# A nanobody against a rhodanese domain

The target was a rhodanese domain-containing protein from Bacteria candidate phyla.

Target sequence: MKPKDLKSKITNKEEFILLDVREREEFEPENTIPGAQNMPMGKVFLEAAKGNLPKDKKIITICKKGGRCEIVARELEKKGYDIEHLEGGIDAWKEEAS

Starting nanobody, numbered sequentially along its chain: QVQLQESGGGLVQAGDSLRLSCTTSGSSFSDYTMGWFRQAPGEEREFGASIYRSGSTDYADSVKGRFTISRDNAKNTVYLQMNSLKAEDTAVYYCAASRGMIIRILGLYDYWGQGTQVTVSS

Structure prediction before any mutation:
């Protein structure tokens, strides 16, 4: 998903999960996207295995540059999740004018 | 910020019904996912029920069919209607709020009430 598409979903108040997969120490309200919940990549896989992540809601993963969130999205898509990552991560999001 | 206050707890008999309320102070109640968690003595706090901004709901298997979560955005209040109460429902019930959409994970709720005791005598 490109930053422009994510901005449209937020502006339209669409219902989706926004998942910041960075480590807890990297996560601050000022350096993420509004509405994001923090869950480090390893924790995401653990909670998915426990059945604690919904398969009936769209999940968009974010991280700083798009690498970690792409890995998470790719692995969970194989397991039937409706999931994709933010291309270029939070850095690309910040370049998109609001 | 959001302040949460539970009410409606008490001592009841098995088979009785009880309605909990959680009133929020602060802005943007309609933007929150709301949840009820519970903690029995000596146990970890566990998911009970939640309601999304859209009004969609989810329930733990142990309460499904007996508990109903609802919300009134005009009153900034979320409710938990508890029917057919059992001794094992005895717990402190906590209201919680999150701006996110992952609802079963305790650590992802940003705001918590102080809790209200529910005691069910057999």
């Amino acid at each position: 998903m490109k930053p422009k598409d994510l901005k449209s979903k937020i502006t339209n108040k669409e219902e989706f999960i926004l998942l910041d997969v960075r480590e807890r120490e990297e996560f601050e309200p000022e350096n993420t996207i509004p509405g994001a919940q923090n869950m480090p990549m390893g924790k995401v896989f653990l909670e998915a295995a426990k059945g604690n992540l919904p398969k009936d809601k769209k999940i968009i993963t974010i991280c700083k540059k798009g690498g970690r969130c792409e890995i998470v999205a790719r692995e969970l898509e194989k397991k039937g999740y409706d999931i994709e990552h933010l291309e270029g991560g939070i850095d690309a999001w910040k370049e998109e004018a609001s | 910020q959001v302040q949460l206050q539970e009410s409606g707890g008490g001592l009841v008999q098995a088979g009785d019904s009880l309605r909990l309320s959680c009133t929020t102070s602060g802005s943007s109640f309609s933007d929150y996912t709301m949840g009820w968690f519970r903690q029995a003595p000596g146990e970890e706090r566990e998911f009970g029920a939640s309601i999304y901004r859209s009004g969609s709901t989810d329930y733990a298997d142990s309460v499904k069919g007996r508990f109903t979560i609802s919300r009134d955005n005009a009153k900034n209040t979320v409710y938990l209607q508890m029917n057919s109460l059992k001794a094992e429902d005895t717990a402190v019930y906590y209201c919680a709020a999150s701006r996110g959409m992952i609802i079963r994970i305790l650590g992802l709720y940003d705001y918590w009430g102080q809790g209200t005791q529910v005691t069910v005598s057999s």

All structures and binding outcomes here were computed rather than measured.

## CDR3 and the target's M39

The first round tested Y52->L/G100->L/R104->I/I105->F, and the predicted verdict was reduced binding. In the starting nanobody, Y52 lay against target K57 and I105 against target E47 and N52, while G100 and R104 only grazed the surface. The variant had no reliable pose to explain the loss, and the starting design remained the current lead.

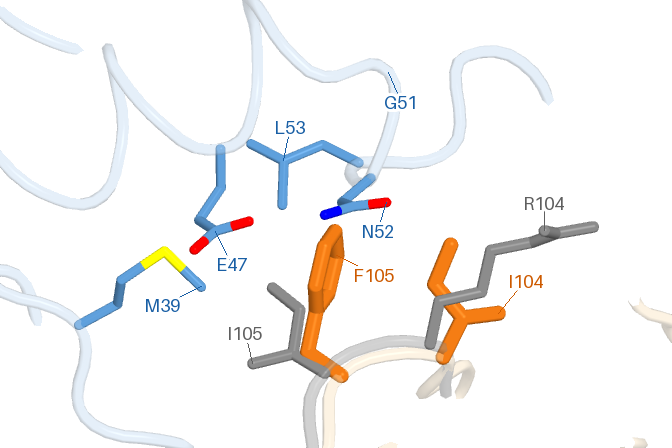
I105->F and R104->I overlaid on the earlier pose near target M39, E47 and N52, with old side chains gray, new ones orange and target residues blue. In every panel, a dashed line is a polar contact in that particular model; only those that persist from model to model count as bonds in the text.

The I105->V/G107->D variant was predicted to bind tighter and became the current lead. The smaller V105 kept target E47 but exchanged N52 for M39, which binder I102 and L108 now also reached. D107 formed a salt bridge with target K43 where glycine had made no steady contact. Added nonpolar packing and charge pairing could both have helped.

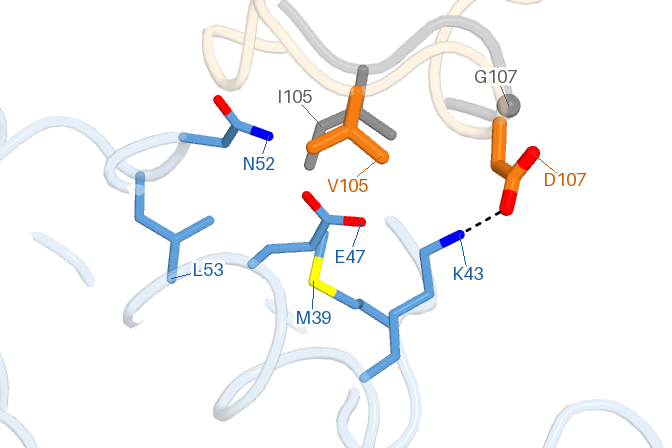
I105->V and G107->D with target M39, K43 and E47.

I102->P/D107->Y came out neutral for predicted binding and was not kept. Proline gave up isoleucine's packing against target I17, L19, M39 and L53, and tyrosine traded the salt bridge for packing on target M39 and K43. Compensation may have come from binder I103, now against target I17 and M39, and from a hydrogen bond between binder S56 and target E15.

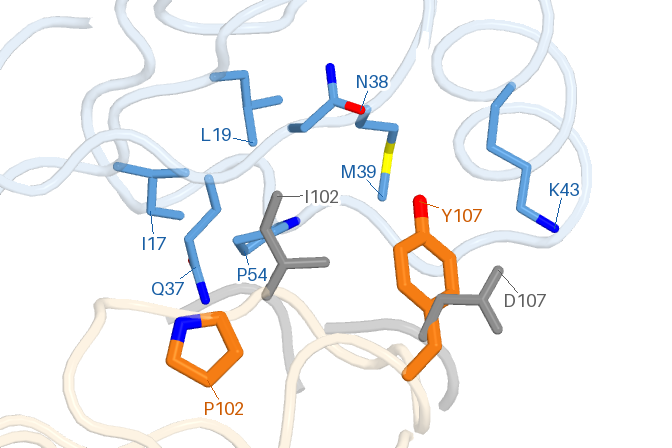
I102->P and D107->Y with target I17, L19, M39 and K43.

For G100->V/I102->S/V105->P/L108->I, binding was expected to fall sharply. All three binder side chains that had covered target M39 were replaced. Serine offers little nonpolar surface and proline restricts a loop, but without a dependable pose these were only possible causes.

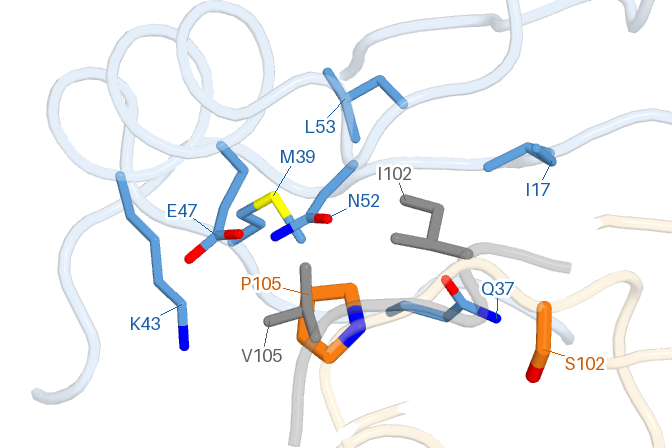
I102->S and V105->P with target I17, M39, E47 and L53.

## Around the target's Q37 and I17

The verdict on S98->N was improved binding in the prediction, and it joined the current lead. Serine and asparagine both hydrogen-bonded to target Q37. The longer amide may have met its partner more comfortably, although the contacts alone did not explain the gain.

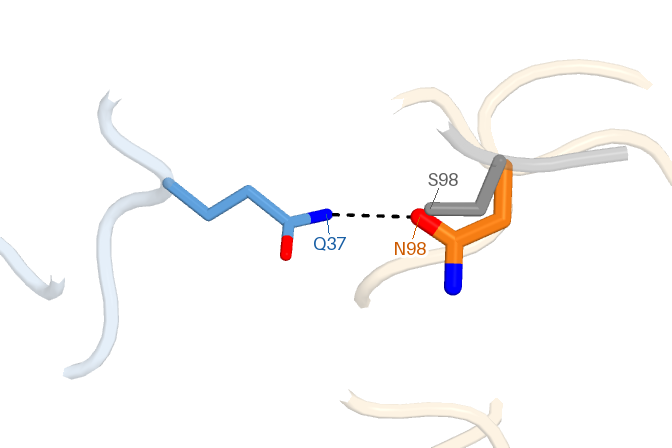
S98->N beside target Q37.

Against that lead, N98->H/I102->L was predicted to bind far more weakly. Histidine preserved the hydrogen bond to target Q37. Leucine kept target I17 and L19 but exchanged M39 and L53 for P54, suggesting that side-chain branching mattered here, though the histidine could also have contributed.

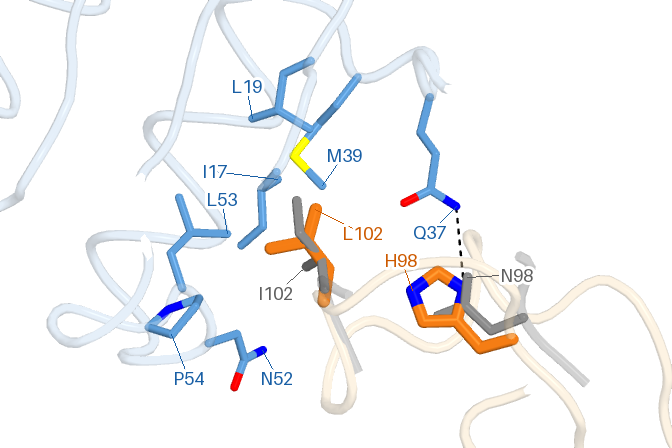
I102->L and N98->H with target I17, Q37, M39, L53 and P54.

The next round, F29->L/N98->T/M101->N/L106->S, was computed to destabilize binding. Threonine only brushed target Q37. M101 had packed against target E15, F16 and I17; asparagine retained I17 and hydrogen-bonded to the F16 backbone. This and other new hydrogen bonds apparently did not offset the losses. Binder positions 29 and 106 made no steady contact before or after.

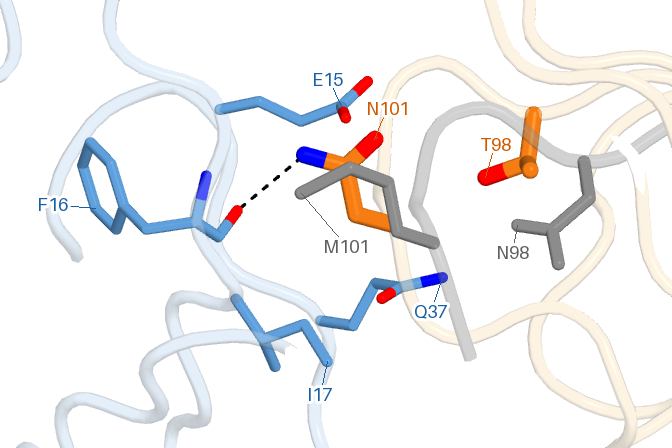
M101->N and N98->T with target E15, F16, I17 and Q37.

With S28->T/Y52->M/N98->S/M101->Q, the model expected a steep fall in binding. Binder position 28 stayed clear, M52 kept target K57, and S98 made no hydrogen bond to target Q37. Q101 bonded to the target's F16 backbone and touched I17 and K57. Again a polar amide at 101 accompanied a loss, but so did a change at 98.

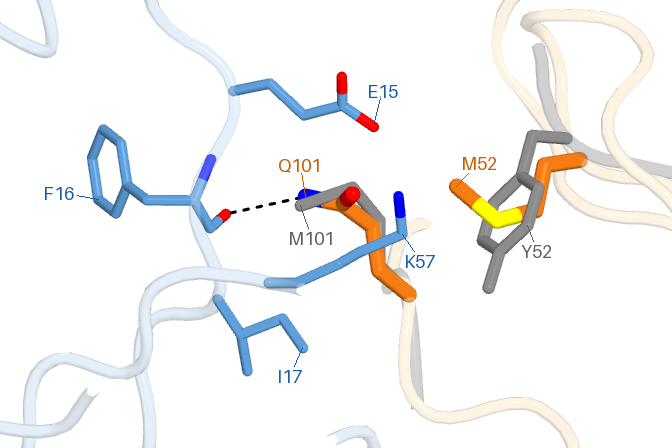
M101->Q and Y52->M with target E15, F16, I17 and K57.

T33->S/L108->Q/D110->N received a verdict of improved predicted binding and became the current lead. Glutamine preserved leucine's packing on target M39 while adding hydrogen bonds to target Q37 and the N38 backbone, and binder N98 lost its own bond to Q37. Neither S33 nor N110 touched the target steadily, making Q108 the likeliest contributor, though it was not tested alone.

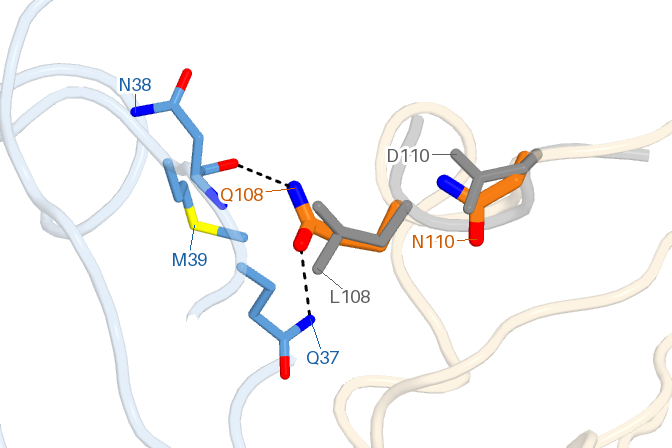
L108->Q and D110->N with target Q37, N38 and M39.

## The nonpolar patch and its charged borders

The Y52->F/I102->R/D107->A variant was predicted to bind much more weakly than the current lead and gave no trustworthy pose. Phenylalanine removed a hydroxyl near target K57, arginine brought charge to the position facing target I17, M39 and L53, and alanine removed an acid that by then paired with target R24 as well as K43. Either charge change could have been costly.

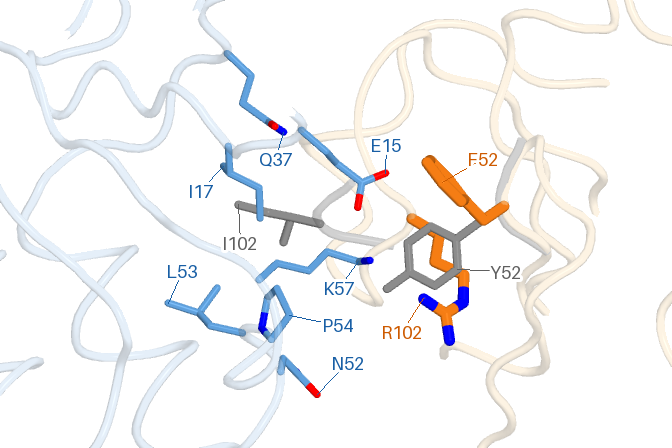
I102->R and Y52->F overlaid on the earlier pose near target I17, L53 and K57.

G100->N/R104->K/Q108->F was strongly destabilizing in the model, again with no reliable pose. Phenylalanine could not supply glutamine's hydrogen bonds to target Q37 and N38. Lysine altered the side chain resting on target N52, and replacing the binder's G100 may have strained the loop.

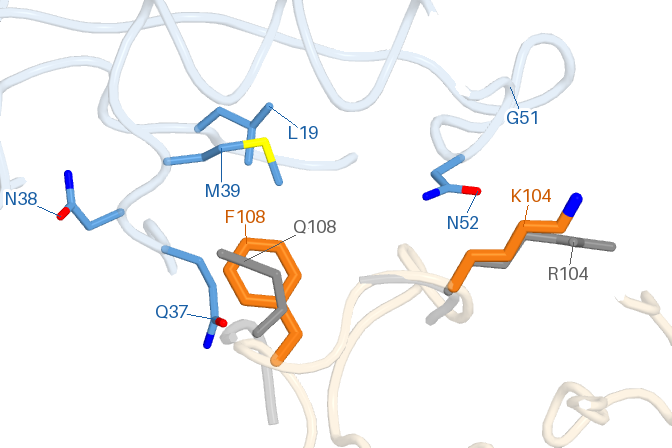
Q108->F and R104->K with target Q37, N38, M39 and N52.

For M101->I/V105->M/D107->Q, binding was expected to drop markedly. These mutations put a branched residue where methionine had spanned target E15, F16, I17 and K57, lengthened the side chain facing target M39 and E47, and neutralized the binder's D107. No convincing pose emerged to distinguish their effects.

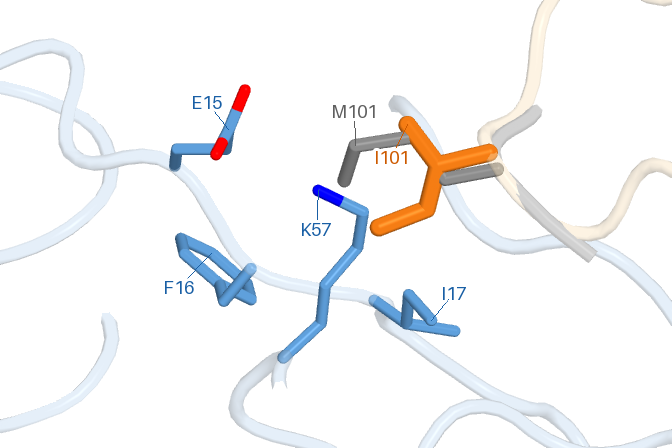
M101->I overlaid on the earlier pose near target E15, F16, I17 and K57.

The predicted verdict on Y52->F/M101->V/D107->E was greatly reduced binding. F52 lost target K57, and the short V101 reached only target I17. Glutamate kept the salt bridge to target K43 but lost R24 and came close to the target's acidic E47. Reduced packing and repulsion were both plausible causes.

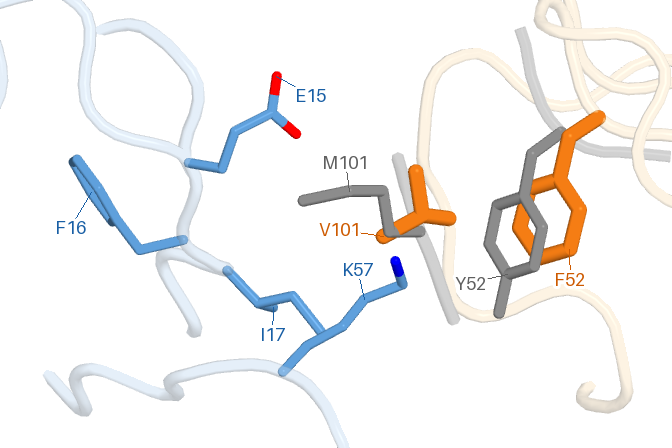
M101->V and Y52->F with target E15, F16, I17 and K57.

S28->T/Y52->R/M101->W/I103->L was predicted to bind tighter and became the current lead. Arginine still lay against target K57, despite their like charges, and gained a salt bridge to target D56. Tryptophan covered target E15, I17 and K57, though not F16, while binder I102 lost target L19. T28 and L103 made no steady contact, so the new charge pair and the broad ring were the likelier sources of the gain.

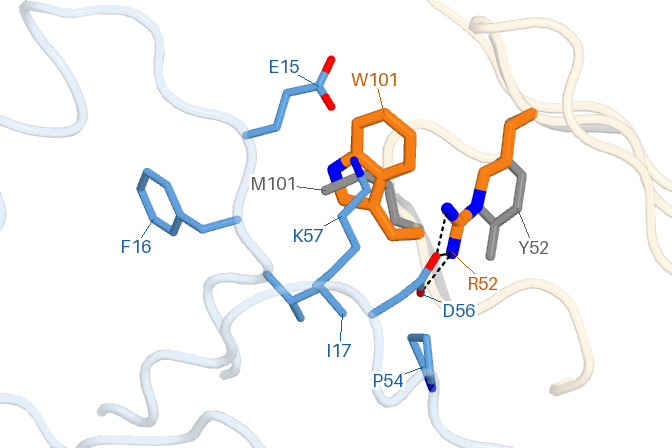
M101->W and Y52->R with target E15, I17, D56 and K57.

## Beside the target's N52 and E47

R104->W alone was computed to be strongly destabilizing for binding. Tryptophan packed on target N52, as arginine had, and added a hydrogen bond to its backbone. Elsewhere, binder W101 and I102 gained backbone bonds to target Q37, but R52 lost its salt bridge to target D56 and W101 left target E15. The bulky ring seemed to have shifted the binder's seating.

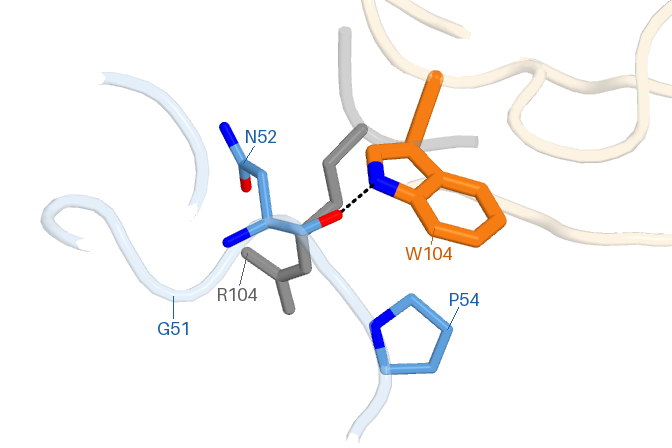
R104->W with target G51, N52 and P54.

The model expected binding to fall heavily for G100->L/I102->Y/V105->G/Q108->H and found no dependable pose. Glycine removed the valine side chain from target M39 and E47, tyrosine enlarged the residue facing target I17 and L53, and histidine replaced the amide bonded to target Q37 and N38. Their separate costs remained unknown.

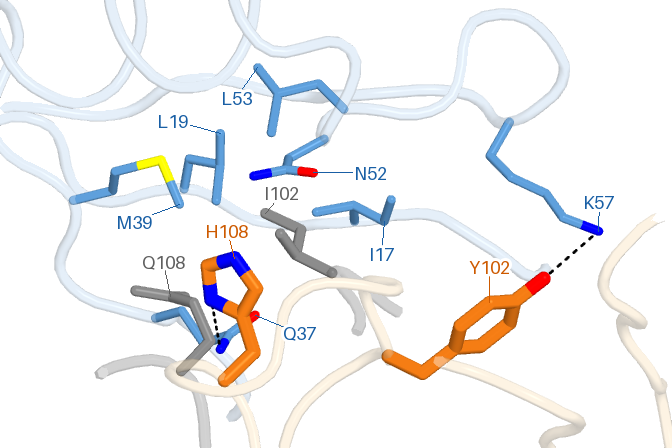
Q108->H and I102->Y with target I17, Q37, M39 and L53.

The verdict on V105->Q was reduced predicted binding. Glutamine retained packing on target M39 and E47 and added hydrogen bonds to E47 and the N52 backbone. However, binder I102 moved from target M39 and L53 toward Q37, and binder Q108 also lost M39. The polar gains apparently came at the expense of more valuable nonpolar packing.

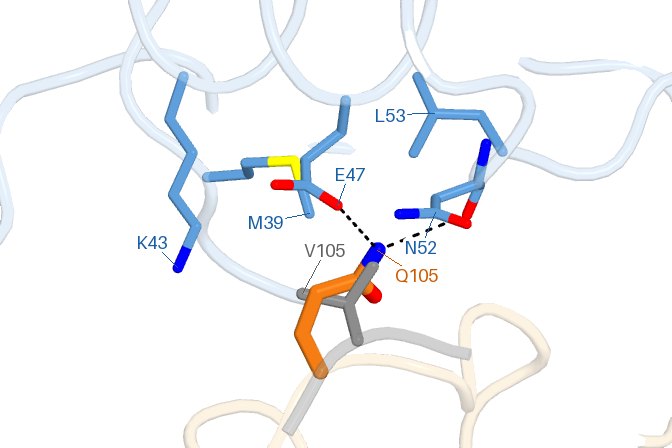
V105->Q with target M39, E47, N52 and L53.

## What the target asks of a binder

The best design came from the S28->T/Y52->R/M101->W/I103->L round and also carried I105->V/G107->D, S98->N and T33->S/L108->Q/D110->N. It had a confidently modelled interface and was predicted to bind far better than the starting nanobody.

Final sequence: QVQLQESGGGLVQAGDSLRLSCTTSGSTFSDYSMGWFRQAPGEEREFGASIRRSGSTDYADSVKGRFTISRDNAKNTVYLQMNSLKAEDTAVYYCAANRGWILRVLDQYNYWGQGTQVTVSS

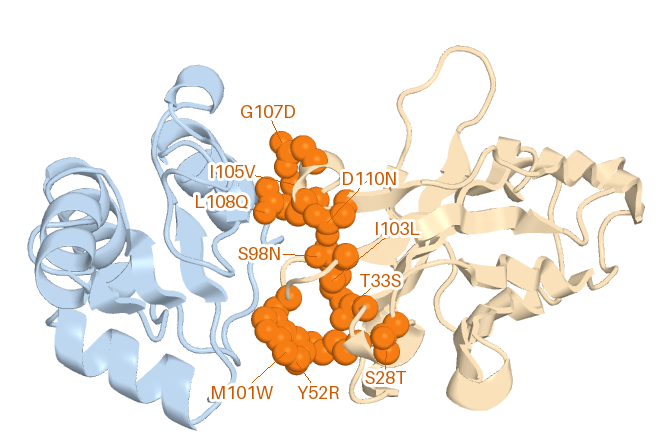
The whole final complex, with the target pale blue, the binder pale orange and side chains that differ from the start as orange spheres.

The predictions favored a nonpolar CDR3 core: isoleucine at 102 against target I17, M39 and L53, a compact valine at 105 against target M39 and E47, and a large, mostly nonpolar residue such as tryptophan at 101 across target E15, I17 and K57. Around it they favored glutamine at 108 for target Q37 and N38, arginine at 52 for target D56, arginine at 104 on target N52, and aspartate at 107 for target K43. Asparagine at 98 helped when introduced, although its hydrogen bond did not persist.

The clearest changes to avoid were tryptophan at 104 and glutamine at 105, each of which added hydrogen bonding but disturbed contacts elsewhere. Short or polar residues at 101 and replacements of G100 also fared poorly, though only in combinations. A neutral round showed that I102 and D107 could be replaced together when other contacts formed. Overall, the predictions favored polar contacts that left the nonpolar packing around target I17 and M39 in place.